Nanobody variants against guanosine-3',5'-bis(diphosphate) 3'-pyrophosphohydrolase

The target is guanosine-3',5'-bis(diphosphate) 3'-pyrophosphohydrolase. Its binding site spans helices and loops that present a mixture of hydrophobic, acidic and basic side chains. All structures and binding outcomes described here are computed rather than measured.

Target sequence: MSKKQAKMTSVAYALAANAFDGVFDRGGRPYFEHCLEVCRKLGPKASDKLKQVAILHDYLEDVQGATRDDLIDMGFSPDVVESIVRLTKVHGKDYKDPDVYEEYLQGIEDNRMACLVKMCDFRHNSDLRRLKGVTEKDMKRSFKYQEGYYRLVNVANLWGWSSEQKEM

Starting nanobody sequence: ELQLVESGGGLVQAGGSLTVSCAASGRSISDRPLGWSRQAPGKERELVAGIDDDGYAAYADTVKGRFTISRDNAKNTLYLQMNSLKPEDTAMYYCAATQKIGDEIYYAYWGQGTQVTVSG

Numbering is sequential along each chain and follows no antibody scheme. The nanobody meets the target mainly through its CDR3 loop, with further contacts from CDR2 and framework Trp110. Each mutant is made from, and compared with, the working design, meaning the best sequence so far.

D103L is predicted to impair binding severely. In the working design, CDR3 Asp103 forms salt bridges with target Lys89 and Lys118 and meets Tyr145 through packing and a backbone hydrogen bond, although it lies near the like-charged Asp121. The mutant has no reliable modelled pose, plausibly because leucine leaves both lysines without their acidic partner.

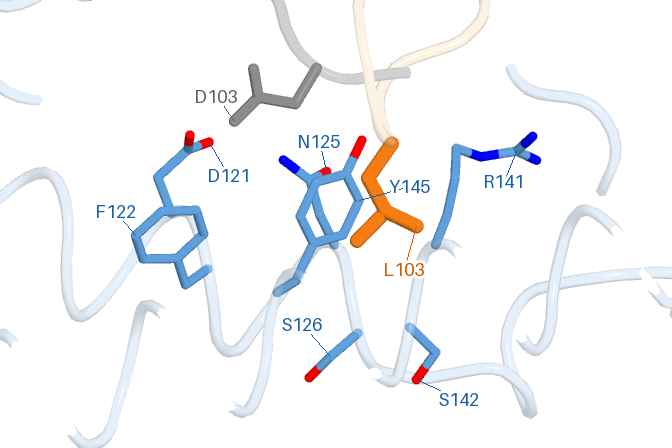
D103L is overlaid on the earlier pose near target Asp121, Phe122 and Tyr145, with the old side chain gray, the new one orange and target residues blue. In every panel, a dashed line is a polar contact in that particular model; a bond that most other predictions lack is treated as absent in the text.

With I101L, predicted affinity falls sharply. Ile101 of CDR3 nestles against target Phe20, Val23, Tyr31, Asp58 and Asp62, whereas the leucine mutant cannot be placed with confidence. The two side chains have the same size and similar hydrophobicity, so this patch appears sensitive to where the chain branches.

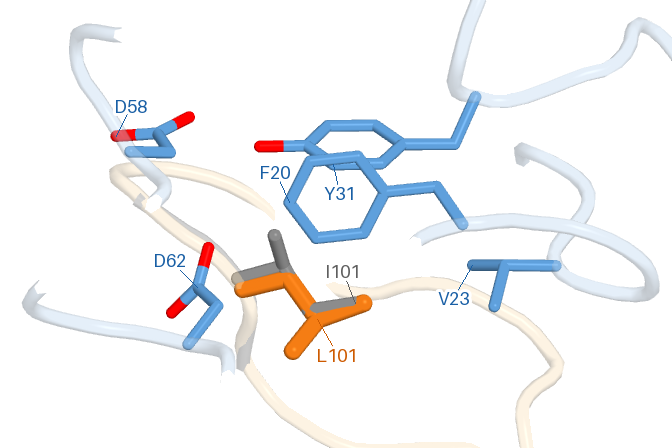
I101L is shown among target Phe20, Val23, Tyr31, Asp58 and Asp62.

Combining G102Y and Y106L in CDR3 makes the modelled interaction much weaker. Gly102 makes a backbone hydrogen bond to target Asp62, and the nanobody's Tyr106 rests on target Val23, Phe24, Asp25 and Tyr31. The mutant's placement is uncertain, and either crowding at position 102 or loss of the ring at 106 could be responsible.

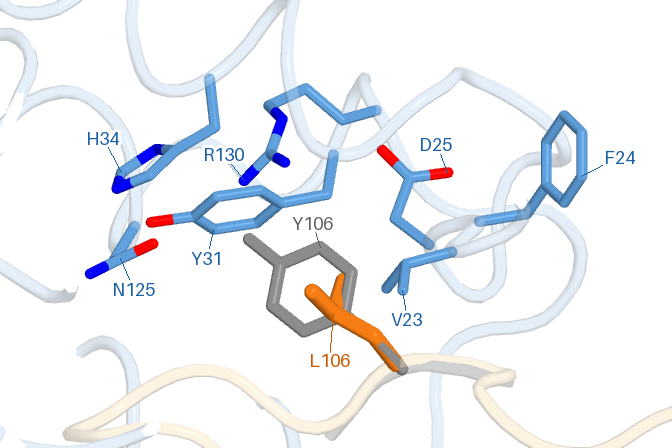
Y106L is superimposed on the earlier pose beside target Val23, Phe24, Asp25 and Tyr31.

The modelled interface deteriorates greatly with K100Y and D103R. Replacing CDR3 Lys100 removes a positive charge near target Lys89, but arginine at 103 introduces another where aspartate pairs with target Lys89 and Lys118. Repulsion is a reasonable explanation, though no dependable pose emerges and the effect of K100Y cannot be separated.

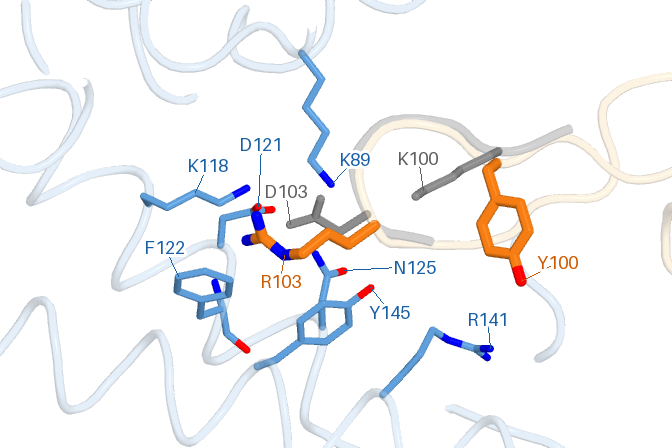
K100Y and D103R are laid onto the earlier pose with target Lys89, Lys118, Asp121 and Tyr145.

D54S together with G102A produces a large fall in predicted affinity. Serine cannot keep the salt bridge from CDR2 Asp54 to target Lys137, and even alanine's methyl group might disturb the backbone contact between position 102 and target Asp62. The complex is too uncertain to distinguish these possibilities.

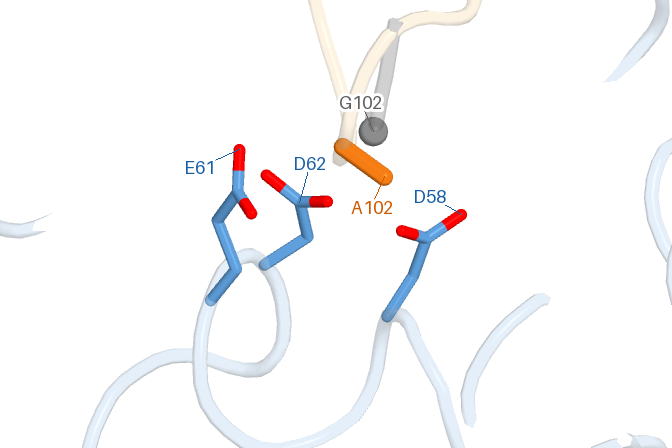
G102A is overlaid on the earlier pose next to target Asp58, Glu61 and Asp62.

Y107K is predicted to impair binding greatly. CDR3 Tyr107 shares a backbone-to-backbone hydrogen bond with target Phe24 and lies against Arg26. Lysine could in principle keep that bond, but it replaces a flat ring with a flexible positive side chain beside the arginine, which may be why no reliable pose results.

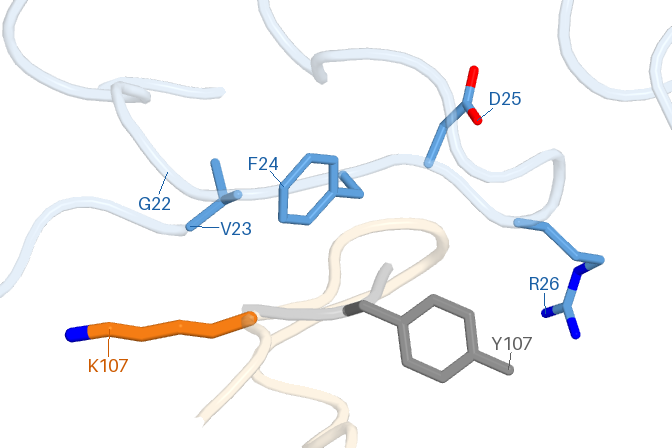
Y107K appears alongside the target loop from Gly22 to Arg26.

When D53Q and A108W are introduced, the modelled interaction gets far weaker. CDR2 Asp53 forms a salt bridge with target Lys137, while CDR3 Ala108 sits against target Val23. Glutamine gives up the charge and tryptophan may be too bulky, but neither change is tested alone and the new contacts are unresolved.

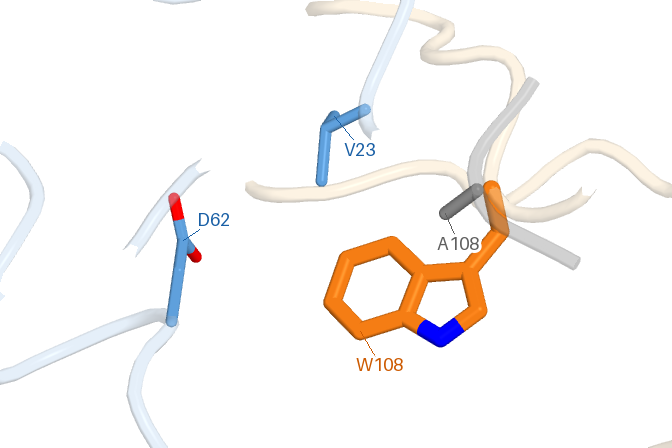
A108W is shown with target Val23 and Asp62.

With E104S, the modelled interface improves. CDR3 Glu104 forms salt bridges with target Arg26 and Arg141 and packs against Asn125, whereas serine only grazes Asn125. These contacts do not explain the gain. E104S is carried into the working design.

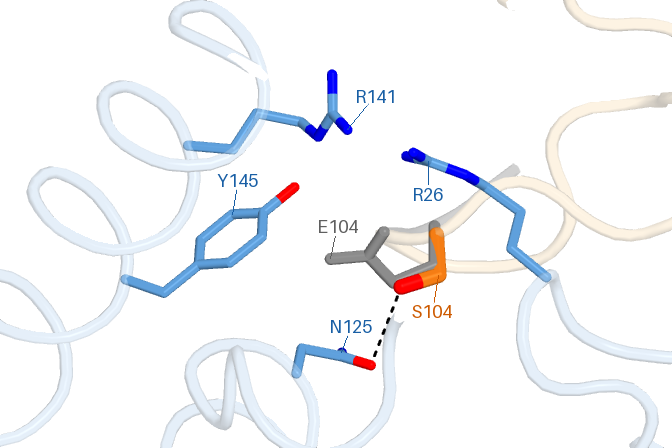
E104S is shown among target Arg26, Asn125, Arg141 and Tyr145.

Predicted affinity falls steeply for Y106W. The nanobody's tyrosine fits against target Val23, Phe24, Asp25 and Tyr31, but the tryptophan mutant has no well-defined placement. An aromatic ring alone seems insufficient here, and tyrosine's size or hydroxyl group may also matter.

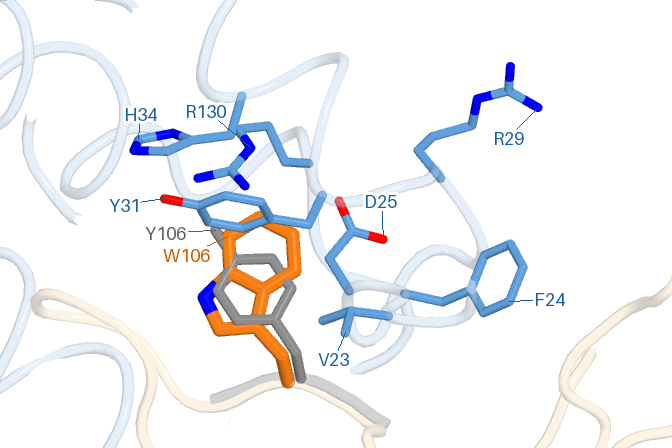
Y106W appears with target Val23, Phe24, Asp25, Tyr31 and His34.

Y56R makes the modelled interaction weaker. Tyr56 in CDR2 leans on target Thr135, while arginine finds no consistent partner on the target. The loss is milder than those above, suggesting that the ring supplies a supporting contact.

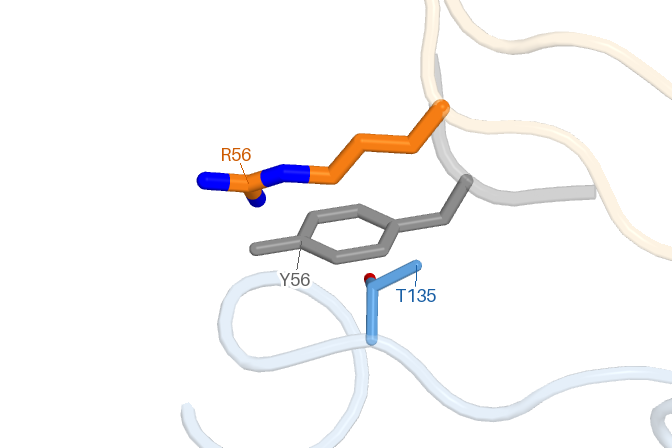
Y56R is shown beside target Thr135.

The pair S104H and Y107H is predicted to impair binding severely. In the working design, Ser104 brushes target Asn125, and Tyr107 engages target Phe24 and Arg26. The mutant cannot be positioned reliably. A smaller ring at 107 may cover the arginine less well, although histidine at 104 could contribute too.

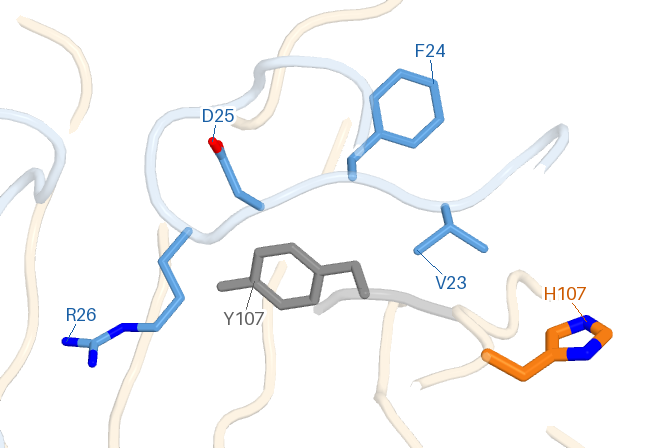
Y107H is superimposed on the earlier pose near target Val23, Phe24, Asp25 and Arg26.

With G102N and S104L, the modelled interface deteriorates sharply. Asparagine adds a side chain where the nanobody backbone bonds to target Asp62, and leucine brings a hydrophobic group to the polar surroundings of target Asn125. The resulting pose is doubtful, and either change could account for the loss.

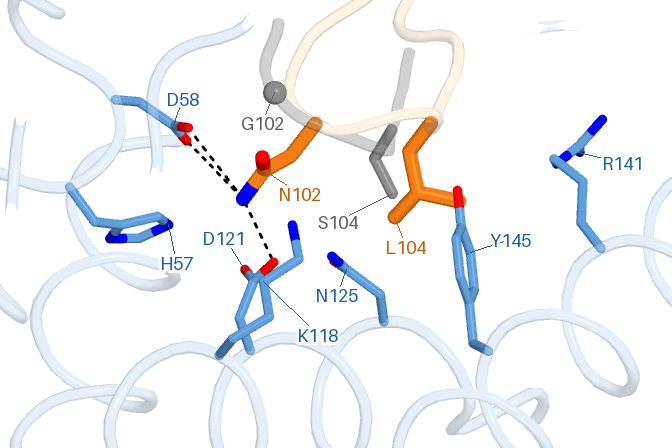
G102N and S104L are shown with target Asp58, Lys118, Asp121, Asn125 and Arg141.

D52M combined with I101Y leaves the modelled interaction much weaker. CDR2 Asp52 has only marginal contact with target Thr135, whereas the nanobody's Ile101 is seated against target Phe20, Val23, Tyr31 and Asp62. Given the response to I101L, a poorly fitting tyrosine is the likelier cause, but the mutant offers no trustworthy pose to confirm this.

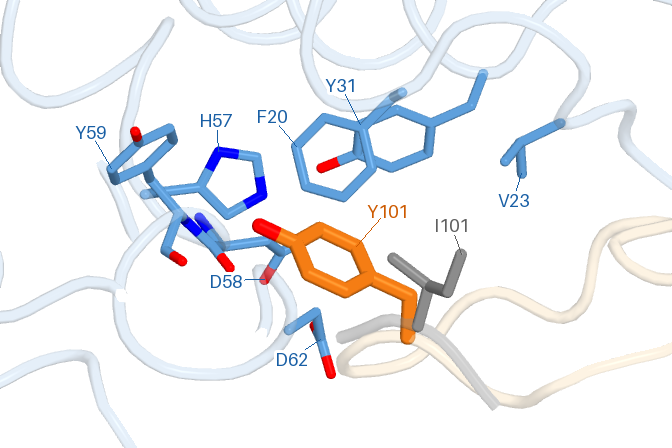
I101Y is laid onto the earlier pose among target Phe20, Val23, Tyr31 and Asp62.

For Y107M, predicted affinity falls a long way. The ring that covers target Arg26 is gone, and the nanobody's placement becomes uncertain. Because methionine is neutral, repulsion cannot explain every loss at this position. A need for tyrosine's broad ring would fit the lysine, histidine and methionine mutants alike.

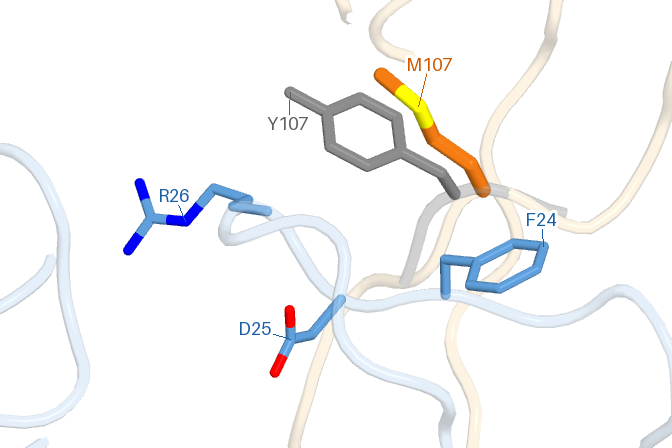
Y107M appears next to target Phe24, Asp25 and Arg26.

A58S and Q99R together are predicted to improve binding. CDR2 position 58 skims target Lys132 and Gly133 as either alanine or serine. In CDR3, Gln99 has no persistent target contact, whereas Arg99 hydrogen-bonds to the backbone of target Asp62 and brings a positive charge near that acidic residue. This suggests a role for arginine, but neither change is isolated. Both join E104S in the working design.

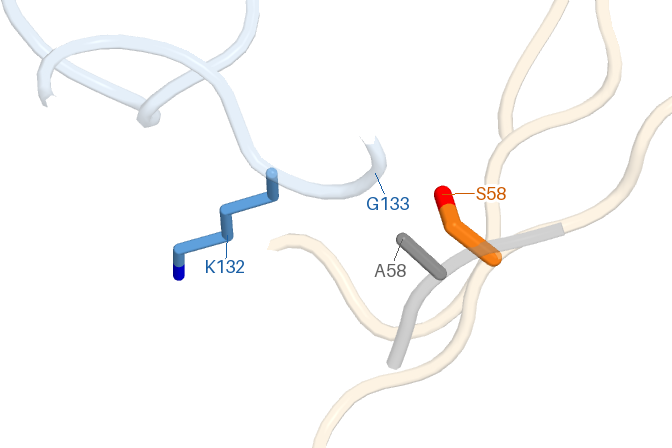
A58S is shown beside target Lys132 and Gly133.

With S104E, predicted affinity rises. Serine's glancing contact with target Asn125 gives way to salt bridges with Arg26 and Arg141, packing against Asn125 and Tyr145, and a hydrogen bond to Tyr145. The change is kept, reversing E104S. Since the opposite exchange is favored before Ser58 and Arg99 are present, the preference at 104 may depend on the rest of the nanobody.

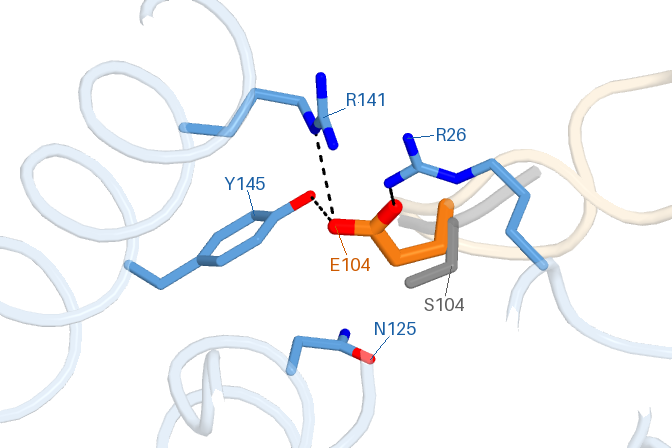
S104E is shown among target Arg26, Asn125, Arg141 and Tyr145.

The modelled interface deteriorates greatly with Y106R. Tyrosine again packs against target Val23, Phe24, Asp25 and Tyr31, and the arginine mutant lacks a dependable pose. A flexible, charged chain probably suits this largely hydrophobic surface poorly, and the tryptophan result also points to a need for tyrosine's particular shape.

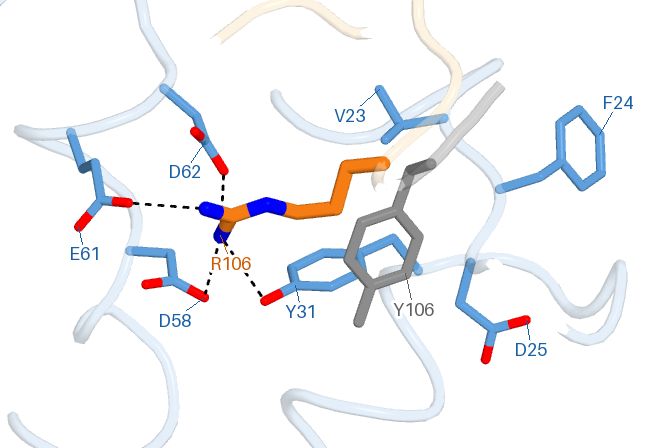
Y106R appears with target Val23, Phe24, Asp25, Tyr31 and Asp62.

The best design overall carries A58S and Q99R, with its original Glu104 restored, and its predicted binding is far stronger than that of the starting nanobody. Its interface is modelled with confidence, and in it Arg99 forms a salt bridge with target Asp62 as well as the backbone hydrogen bond.

Final nanobody sequence: ELQLVESGGGLVQAGGSLTVSCAASGRSISDRPLGWSRQAPGKERELVAGIDDDGYASYADTVKGRFTISRDNAKNTLYLQMNSLKPEDTAMYYCAATRKIGDEIYYAYWGQGTQVTVSG

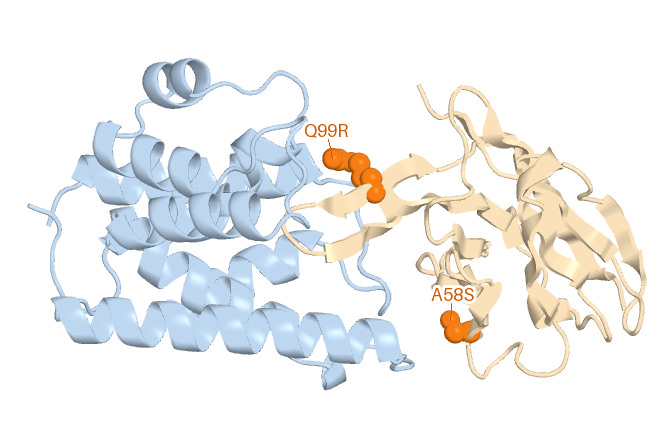
The whole final complex shows the target in pale blue and the nanobody in pale orange, with side chains that differ from the start as orange spheres.

The predictions favor a binder whose CDR3 closely matches the site in shape and charge. Single changes support isoleucine at 101 against target Phe20, Val23 and Tyr31, aspartate at 103 facing target Lys89 and Lys118, and tyrosines at 106 and 107 along the target loop from Val23 to Arg26. Tyrosine at 56 adds a smaller contribution against target Thr135. Arginine at 99, reaching target Asp62, is favored jointly with serine at 58, and in that setting glutamate at 104 is preferred beside target Arg26 and Arg141.

The favored design also retains Gly102, the Asp53 and Asp54 pair facing target Lys137, and a small Ala108, although these are altered only alongside other changes. Its framework Trp110 contacts target Gly22 and Phe24 but is untested. The predictions argue against removing or reversing the charge at 103, reshaping the side chain at 101, replacing the tyrosines at 56, 106 or 107 and, less certainly, adding bulk at 102 or 108.